The target was a DUF1257 domain-containing protein from Actinomycetes, with the sequence MSHFTRVRTKLMDEMTIREALTRMGYTVMLANDGVFGWQGRRAEAAFKVRPSKTRFEIGFVPEPRSGYSIVADWWGVAVVKQEVFTQQLTREYAYVATVATLTAKGFEVQEQVIEDSGEIRMVLRRQVGV

The starting binder was a 73-residue minibinder with the sequence ELLFRNLENLEASDFENGRLALLKTADGEIYLGVLFEDFDDNPFVVVKKDDGEFETVYLAKNPDARVFVAEEE

Predicted starting complex, target first:
């Protein structure tokens, strides 16, 4: 019976994940010494966090053709439920990613046309280089 | 020039997190944002409002709103 679970996410960008984790109050650490689990077992990951009041860690593994996976021994972590952590992370990721995309690129709606099909055709202009 | 297709017309296999999107509110306001799914596959958008603040909008909680997703080339 495995103590570690590996849950695939749709979160693609490492820097966005790290900022989201920071916004949740975590300190991001390199995981070159592994992700701490039950009975001293360690899982491989690229980076990790450790919730307060526990020794158990939550790791993040890049997947080659998809987003990151979350690796943790949730029995050991206990103080944070998997579902709560994952949903919070997804919401914070979405916020960080959207702010970065829309603010840094400076997109503005220039024109819009609603087609008979109900689709919207739109011209976007980047703010930079006006 | 971008074409935004109603989310209802996209197949599940064509969905990707982080796609540029438009949210059309019940009042007819259109906001630029980005489309995501949460861990339970509930779609939501994060949009930039007129005051410059960002708002997270879950489609299930806003049934009169419509989401349009930018077409990928």
């Amino acid at each position: 019976m495995s103590h570690f679970t590996r849950v695939r996410t749709k979160l693609m960008d490492e820097m966005t994940i790290r900022e989201a984790l920071t916004r949740m109050g975590y300190t991001v650490m390199l995981a070159n010494d592994g992700v701490f689990g039950w009975q001293g077992r360690r899982a491989e990951a690229a980076f990790k966090v450790r919730p307060s009041k526990t020794r158990f860690e939550i790791g993040f593994v890049p997947e080659p053709r998809s987003g990151y996976s979350i690796v943790a021994d949730w029995w050991g972590v206990a103080v944070v439920k998997q579902e709560v952590f994952t949903q919070q992370l997804t919401r914070e990721y979405a916020y960080v990613a959207t702010v970065a995309t829309l603010t840094a690129k400076g997109f503005e709606v220039q024109e819009q046309v609603i087609e008979d099909s109900g689709e919207i055709r739109m011209v976007l202009r980047r703010q930079v280089g006006v | 020039e971008l074409l935004f297709r109603n989310l209802e017309n996209l197949e599940a296999s064509d969905f990707e997190n982080g796609r540029l999107a438009l949210l059309k509110t019940a009042d007819g306001e259109i906001y630029l944002g980005v489309l995501f799914e949460d861990f339970d596959d509930n779609p939501f958008v994060v949009v930039k409002k007129d005051d410059g603040e960002f708002e997270t909008v879950y489609l299930a909680k806003n049934p009169d709103a419509r989401v349009f997703v930018a077409e990928e080339e």

The site had a strand face and a helical face. The binder's first strand paired with the target's backbone at Ile120 and Met122, while binder Phe4, Leu22 and Phe68 gathered around the Ile120 side chain. Binder strands 3 to 5 lay across the target helix running from Thr86 to Thr103, and binder Glu37 and Asp41 formed salt bridges with Lys10 in a target loop. All structures and binding effects described here were predicted from modelled interfaces, and none was measured.

The first design made the mutation L2K in the binder's pairing strand, where Leu2 hydrogen-bonded through its backbone to target Met122 and rested on Leu124. Predicted binding was essentially unchanged, and the starting binder remained the current lead. Lysine gave up the Leu124 contact but kept the hydrogen bond, suggesting that the backbone mattered more here than the side chain.

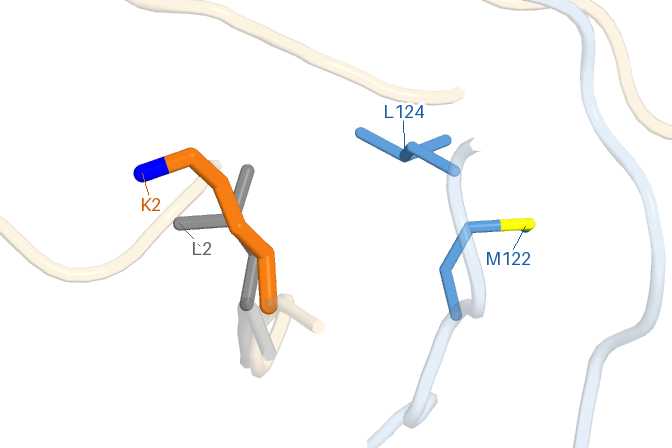
L2K beside target Met122 and Leu124, with the old side chain in gray, the new one in orange and target residues in blue. Each close-up shows one of several predicted models, with close polar atoms joined by dashes; a bond that most other predictions lack is treated as absent in the text.

In E1S+F39M, the terminal Glu1 had formed a salt bridge with target Arg121 and touched Val123, while Phe39, in a loop, had lain against Thr86. The pair was predicted to strengthen binding and became the current lead. Serine kept the Val123 contact without the salt bridge, and methionine reached Thr9 as well as Thr86. Its flexible chain may have fitted better between the target's strand and helix, although neither mutation was tested alone.

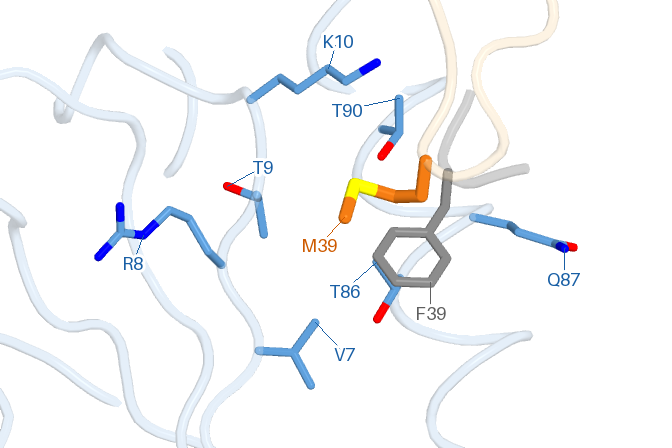
F39M with target Thr9, Thr86 and Gln87.

N17Y+F68V replaced a loop asparagine that grazed target Lys10 and a strand 6 phenylalanine that sat against Ile120. This design was predicted to bind worse. Tyrosine settled against Lys10, but valine scarcely reached Ile120, and the binder shifted, losing the backbone bond between its Leu2 and target Met122. The smaller side chain may have left the hydrophobic cluster underfilled.

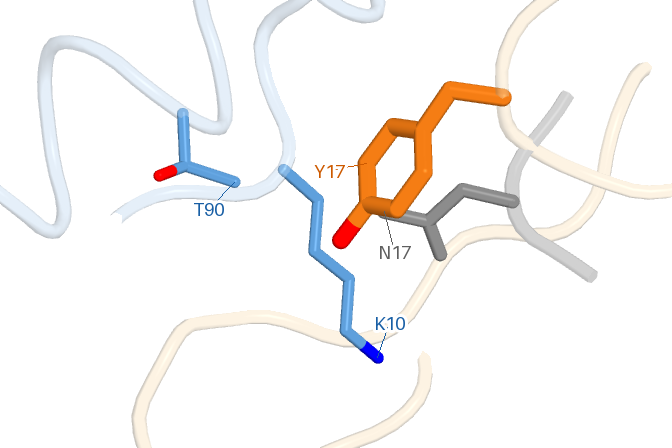
N17Y with target Lys10 and Thr90.

V34Q changed a strand 3 valine that contacted Thr98 on the target helix. The mutation was predicted to be advantageous and joined the current lead. Glutamine hydrogen-bonded to both the side chain and the backbone of Thr98 and extended to Thr101. Binder Leu32 also gained contact with target Leu124, and Asp38 and Met39 with Gln87, though Phe36 left Ala97. A longer, uncharged side chain appeared to suit this pair of threonines, which offered both methyl and hydroxyl groups.

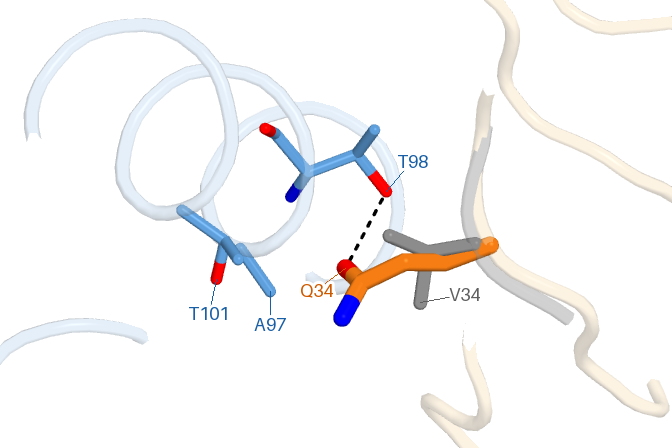
V34Q with target Ala97, Thr98 and Thr101.

Next came I30R+D38K+M39W. Ile30 had touched target Gln112, Asp38 had touched Gln87, and Met39 had contacted Thr86 and Gln87. Predicted binding was reduced. Arginine hydrogen-bonded to Gln112, lysine only brushed Lys10, and tryptophan lay against Leu11, Thr90, Tyr93 and Ala94 in a shifted pose. Binder Leu32 lost target Leu102 and Leu124, and Gln34 lost its bond to the Thr98 backbone. Accommodating the large indole may have displaced the binder.

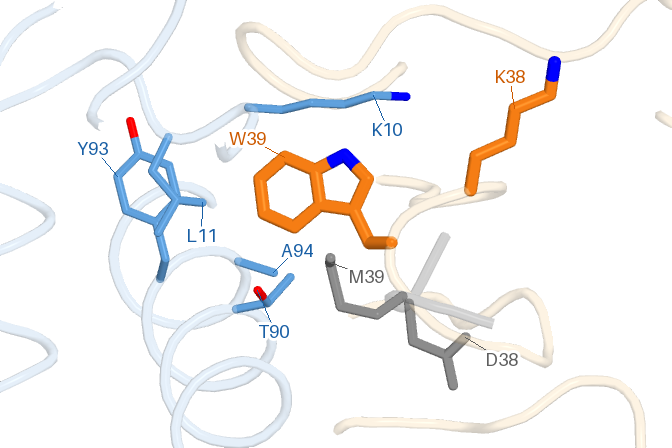
M39W and D38K, with the old binder laid onto the new pose, near target Lys10, Leu11, Thr90, Tyr93 and Ala94.

F36E+T56L altered Phe36, which covered target Ala94, and Thr56, a strand 5 residue only just within reach of Tyr95. The combination was predicted to be severely damaging, and no reliable binding pose emerged. There were thus no new contacts to interpret, but replacing an aromatic ring with a carboxylate against a nonpolar patch of helix was a plausible cause.

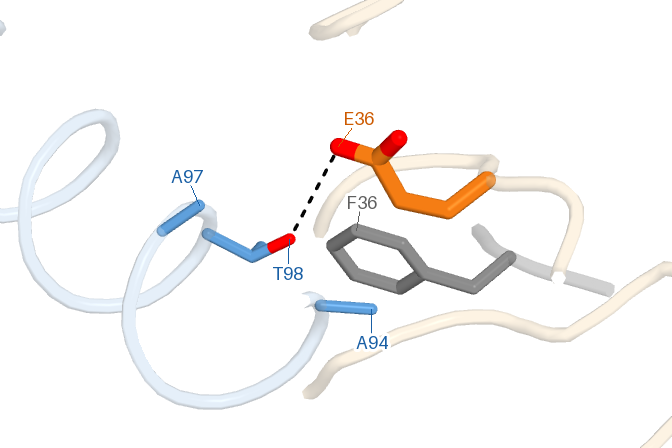
F36E with target Ala94, Ala97 and Thr98.

F54W enlarged the strand 5 ring that nestled among target Tyr95, Thr98, Val99 and Leu102. It was predicted to weaken binding. Tryptophan reached the same residues, while binder Leu32 lost contact with target Phe107 and Leu124. The extra bulk gained no new partner and may have held the neighbouring strands slightly off the target.

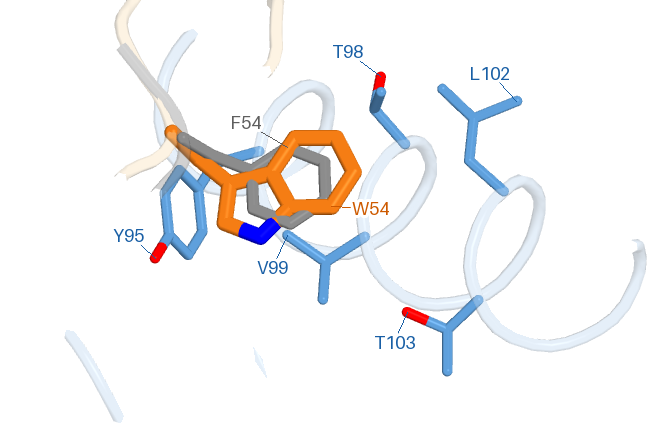
F54W among target Tyr95, Thr98, Val99 and Leu102.

L3E+D38H+D40K changed the charge at each position. Leu3 had lain across target Glu119 and Arg121, Asp38 had touched Gln87, and Asp40 had hydrogen-bonded to it. The design was predicted to bind far worse. Glu3 came close to the like-charged target Glu115, and histidine contacted Gln87 and Thr90, but Lys40 found no stable partner. Binder Arg5 also lost its salt bridge to Glu119. Repulsion and weaker hydrogen bonding around Gln87 could both have contributed.

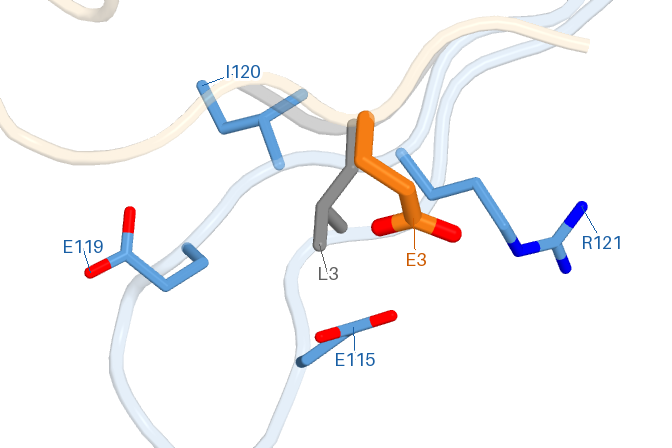
L3E with target Glu115, Glu119 and Arg121.

E37Q removed the charge from a strand 3 glutamate that formed a salt bridge with target Lys10. The mutation was predicted to be tolerated, with no clear gain, and was not kept. Glutamine hydrogen-bonded to the same lysine, so a neutral polar partner seemed sufficient, perhaps because binder Asp41 still supplied a negative charge.

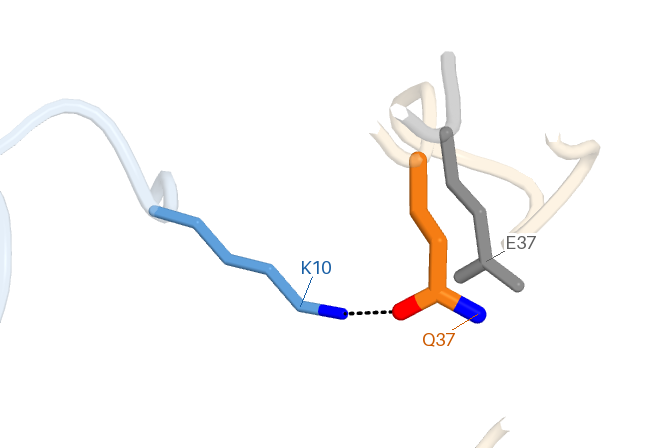
E37Q with target Lys10.

In D38N+Y58R, the original residues contacted target Gln87 and Arg91, respectively. Predicted binding fell. Asparagine made only glancing contact with Thr90, the new arginine had no lasting partner, and binder Met39 lost its hold on Gln87. The likely costs were a looser fit at this end of the helix and the exchange of a ring beside Arg91 for another positive charge.

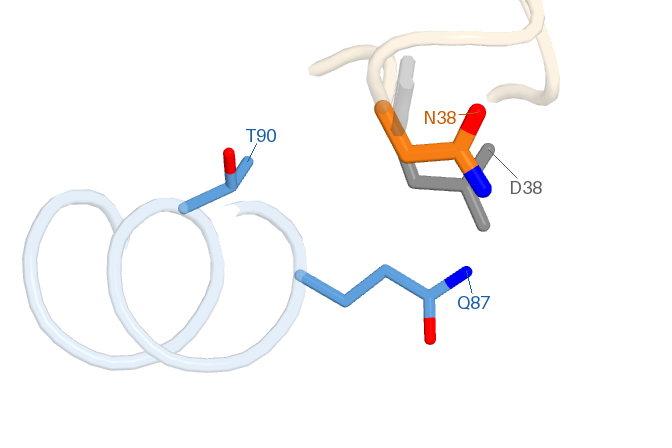
D38N with target Gln87 and Thr90.

L3F+I30P+F54W revisited Leu3, beside target Glu119 and Arg121, Ile30, beside Gln112, and Phe54, on the helix. Together they were predicted to weaken binding. Phe3 contacted Glu115 and Arg121, proline still touched Gln112, and tryptophan retained the partners of Phe54. Since F54W had been unfavourable alone, it could have accounted for the decline, leaving the other mutations unresolved.

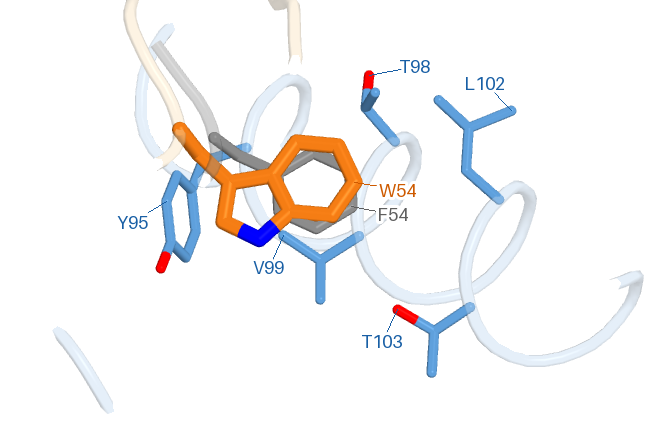
F54W, here accompanying L3F+I30P, with target Tyr95, Thr98, Val99 and Leu102.

L3V+I30D+F54H placed smaller or more polar residues at the same positions. Predicted binding was greatly reduced. Valine kept target Glu119 but lost Arg121, and aspartate hydrogen-bonded to Gln112. Histidine still touched Tyr95 and Val99 but no longer reached Thr98 or Leu102. Taken with the tryptophan result, this suggested that phenylalanine matched the size and nonpolar character of this patch, although the histidine's share of the loss was not isolated.

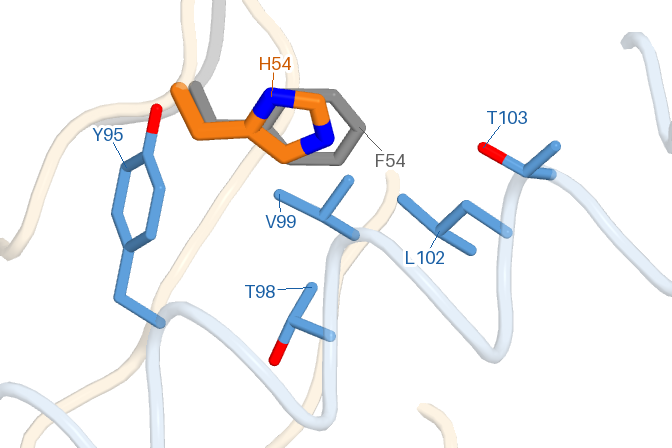
F54H with target Tyr95, Thr98, Val99 and Leu102.

L2N+L32T+G33N involved Leu2, on target Met122 and Leu124, Leu32, among Leu102, Phe107 and Leu124, and Gly33, which skimmed Thr98 and Leu102. This design was predicted to bind much worse, and could not be placed on the target with confidence. Because position 2 had accepted lysine, the strand 3 mutations were the likelier cause. Threonine would cover less of the hydrophobic patch, and asparagine would add a side chain where there may have been little room.

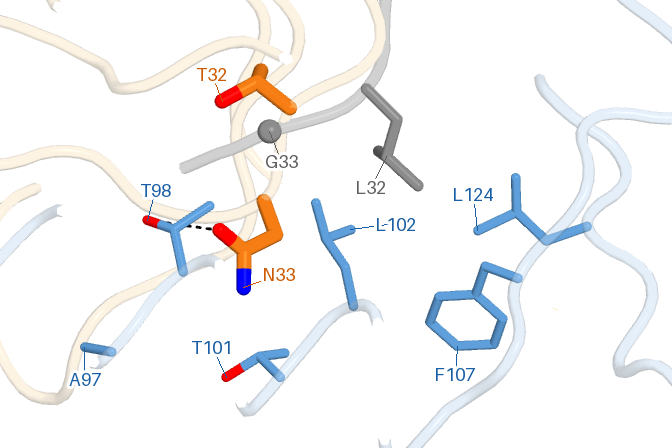
L32T and G33N with target Thr98, Leu102, Phe107 and Leu124.

Q34E+F44V+Y58F changed residues along the target helix, where Gln34 engaged Thr98 and Thr101, Phe44 covered Ala94, and Tyr58 leaned on Arg91. The set was predicted to be damaging. Glutamate kept the bond to the Thr98 side chain but not to its backbone, consistent with the loss of the amide donor. Valine lost steady contact with the target, whereas Phe58 stayed on Arg91. Either the added charge or the poorer cover over Ala94 could have been responsible.

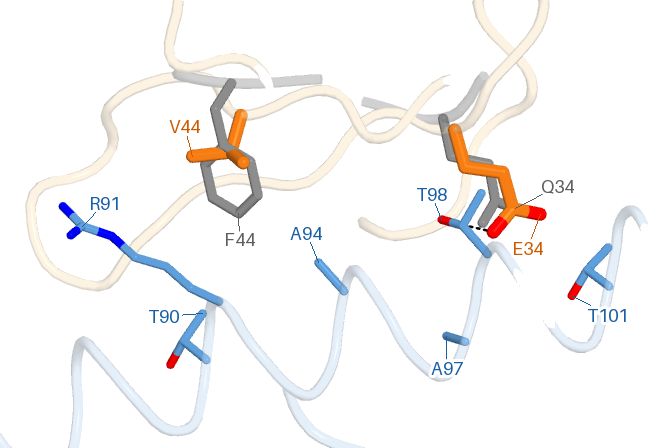
Q34E and F44V with target Ala94, Thr98 and Thr101.

L2M+Q34L+M39F substituted hydrophobic residues for Leu2, on target Met122 and Leu124, Gln34, on Thr98 and Thr101, and Met39, on Thr86 and Gln87. Predicted binding stayed about level, and the current lead was retained. Met2 kept the same contacts, and Phe39 touched Thr86 and preserved the backbone bond to Gln87. Leucine reached both threonines without hydrogen bonds, implying that reach might matter more than polarity at position 34. Binder Leu32 lost target Leu124 here too, so that loss alone was a poor explanation for the earlier declines.

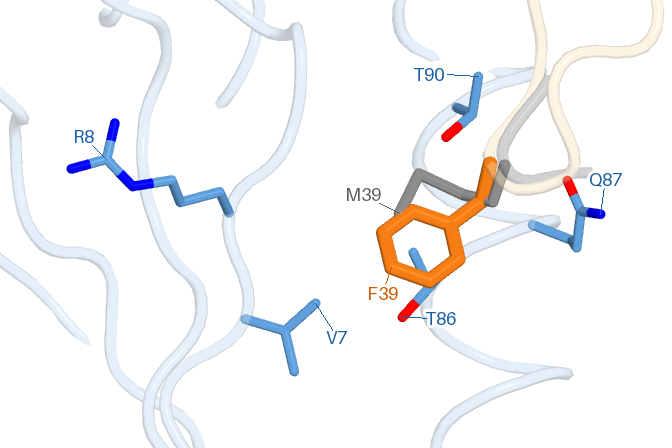
M39F with target Thr86, Gln87 and Thr90.

K48I+F68W replaced a strand 4 lysine at the margin of target Leu102 and the phenylalanine on Ile120. The design was predicted to bind worse. Isoleucine made fuller contact with Leu102, and tryptophan stayed on Ile120 while hydrogen-bonding to the Gly118 backbone. These apparently favourable contacts did not explain the result.

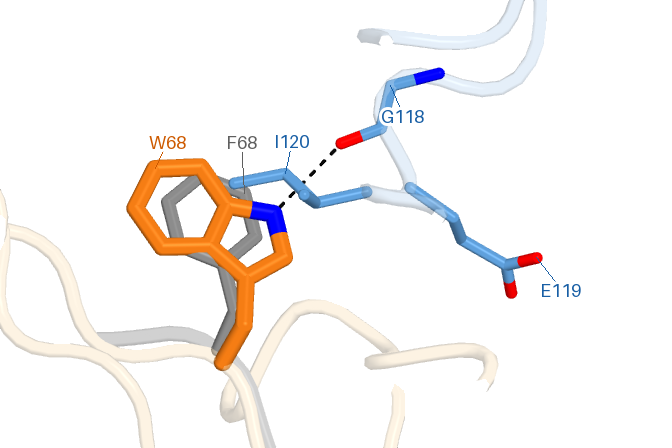
F68W with target Gly118, Glu119 and Ile120.

S1E+Q34V restored the starting residues in place of Ser1, which touched target Arg121, and Gln34, which engaged Thr98 and Thr101. It was predicted to weaken binding sharply. Glutamate regained its salt bridge to Arg121, but valine reached only Thr98, and binder Met39 lost Gln87. This agreed with the earlier gain from V34Q and suggested that the terminal salt bridge offered little compensation.

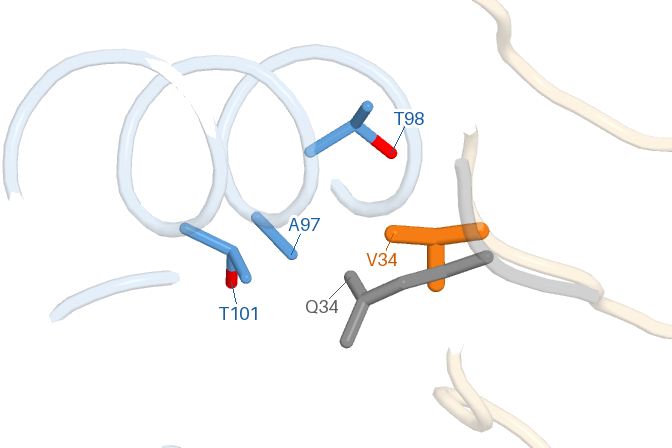
Q34V with target Ala97, Thr98 and Thr101.

L2V+R5K+I30V made conservative changes at Leu2, paired with target Met122, Arg5, salt-bridged to Glu119, and Ile30, beside Gln112. The mutations were predicted to be tolerated, without enough benefit to be carried forward. Both valines preserved the previous contacts, and lysine lay against Glu119 without a salt bridge, which therefore seemed dispensable.

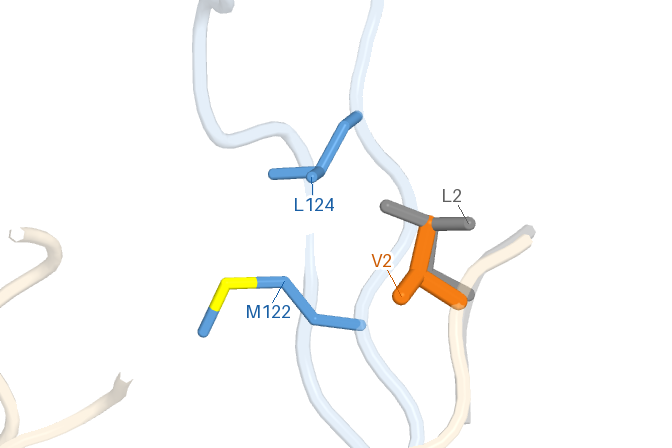
L2V with target Met122 and Leu124.

E16G+N17Q+T56L changed Glu16, a loop residue with no consistent target contact, Asn17, at the edge of target Lys10, and Thr56, at the edge of Tyr95. Predicted binding was improved, and the design became the current lead. Glycine remained out of contact, glutamine lightly touched Lys10 and Met12, and leucine rested on Arg91, probably along its aliphatic stem. Binder Asp38 also gained a hydrogen bond to target Gln87. No mutation could be credited individually, but the presence of T56L here pointed to F36E as the main problem in their earlier pairing.

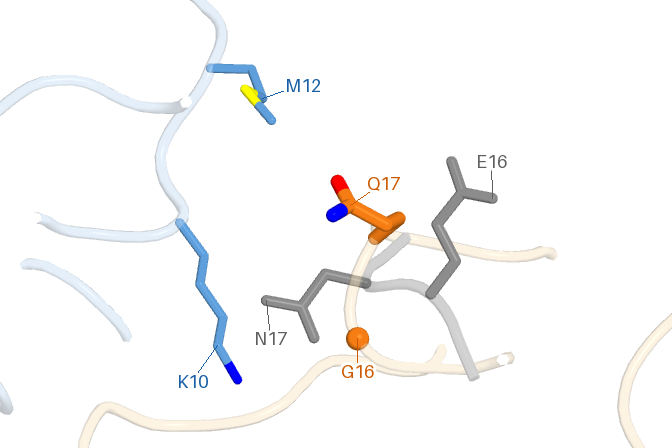
N17Q and E16G with target Lys10 and Met12.

This last lead, E1S+E16G+N17Q+V34Q+F39M+T56L, was the best design overall. It had a confidently modelled interface and was predicted to bind far better than the starting binder. Its sequence was SLLFRNLENLEASDFGQGRLALLKTADGEIYLGQLFEDMDDNPFVVVKKDDGEFELVYLAKNPDARVFVAEEE

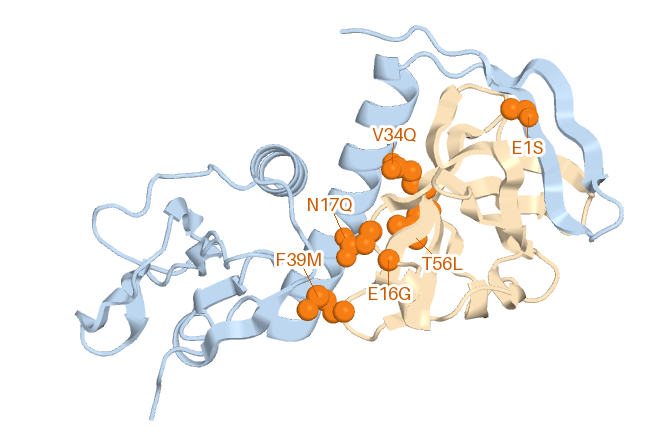
The whole final complex, with the target in pale blue, the binder in pale orange and side chains that differ from the start as orange spheres.

Overall, the predictions favoured a binder that paired its first strand with target Ile120 and Met122 and covered the helix with closely fitted side chains. The clearest preferences were for phenylalanine at binder position 54 and for a longer, uncharged residue at 34, with glutamine best supported and leucine a possible alternative. Combined mutations also argued for keeping Leu32 and Gly33 near target Leu102, Phe36 and Phe44 over Ala94, and Phe68 on Ile120, alongside the untested Phe4 and Leu22. At the end of the helix, the best design offered Asp38, Met39 and Asp40 to target Gln87, and Leu56 and Tyr58 to Arg91.

The predictions were permissive about the side chain at binder position 2 and placed little value on salt bridges from positions 1, 5 and 37. They disfavoured tryptophan at 54 and, less certainly, at 39 and 68. Designs also fared worse in the models when they shrank the aromatic contacts, set a carboxylate against target Ala94 or near Glu115, or brought positive charge to the Gln87 and Arg91 end of the helix.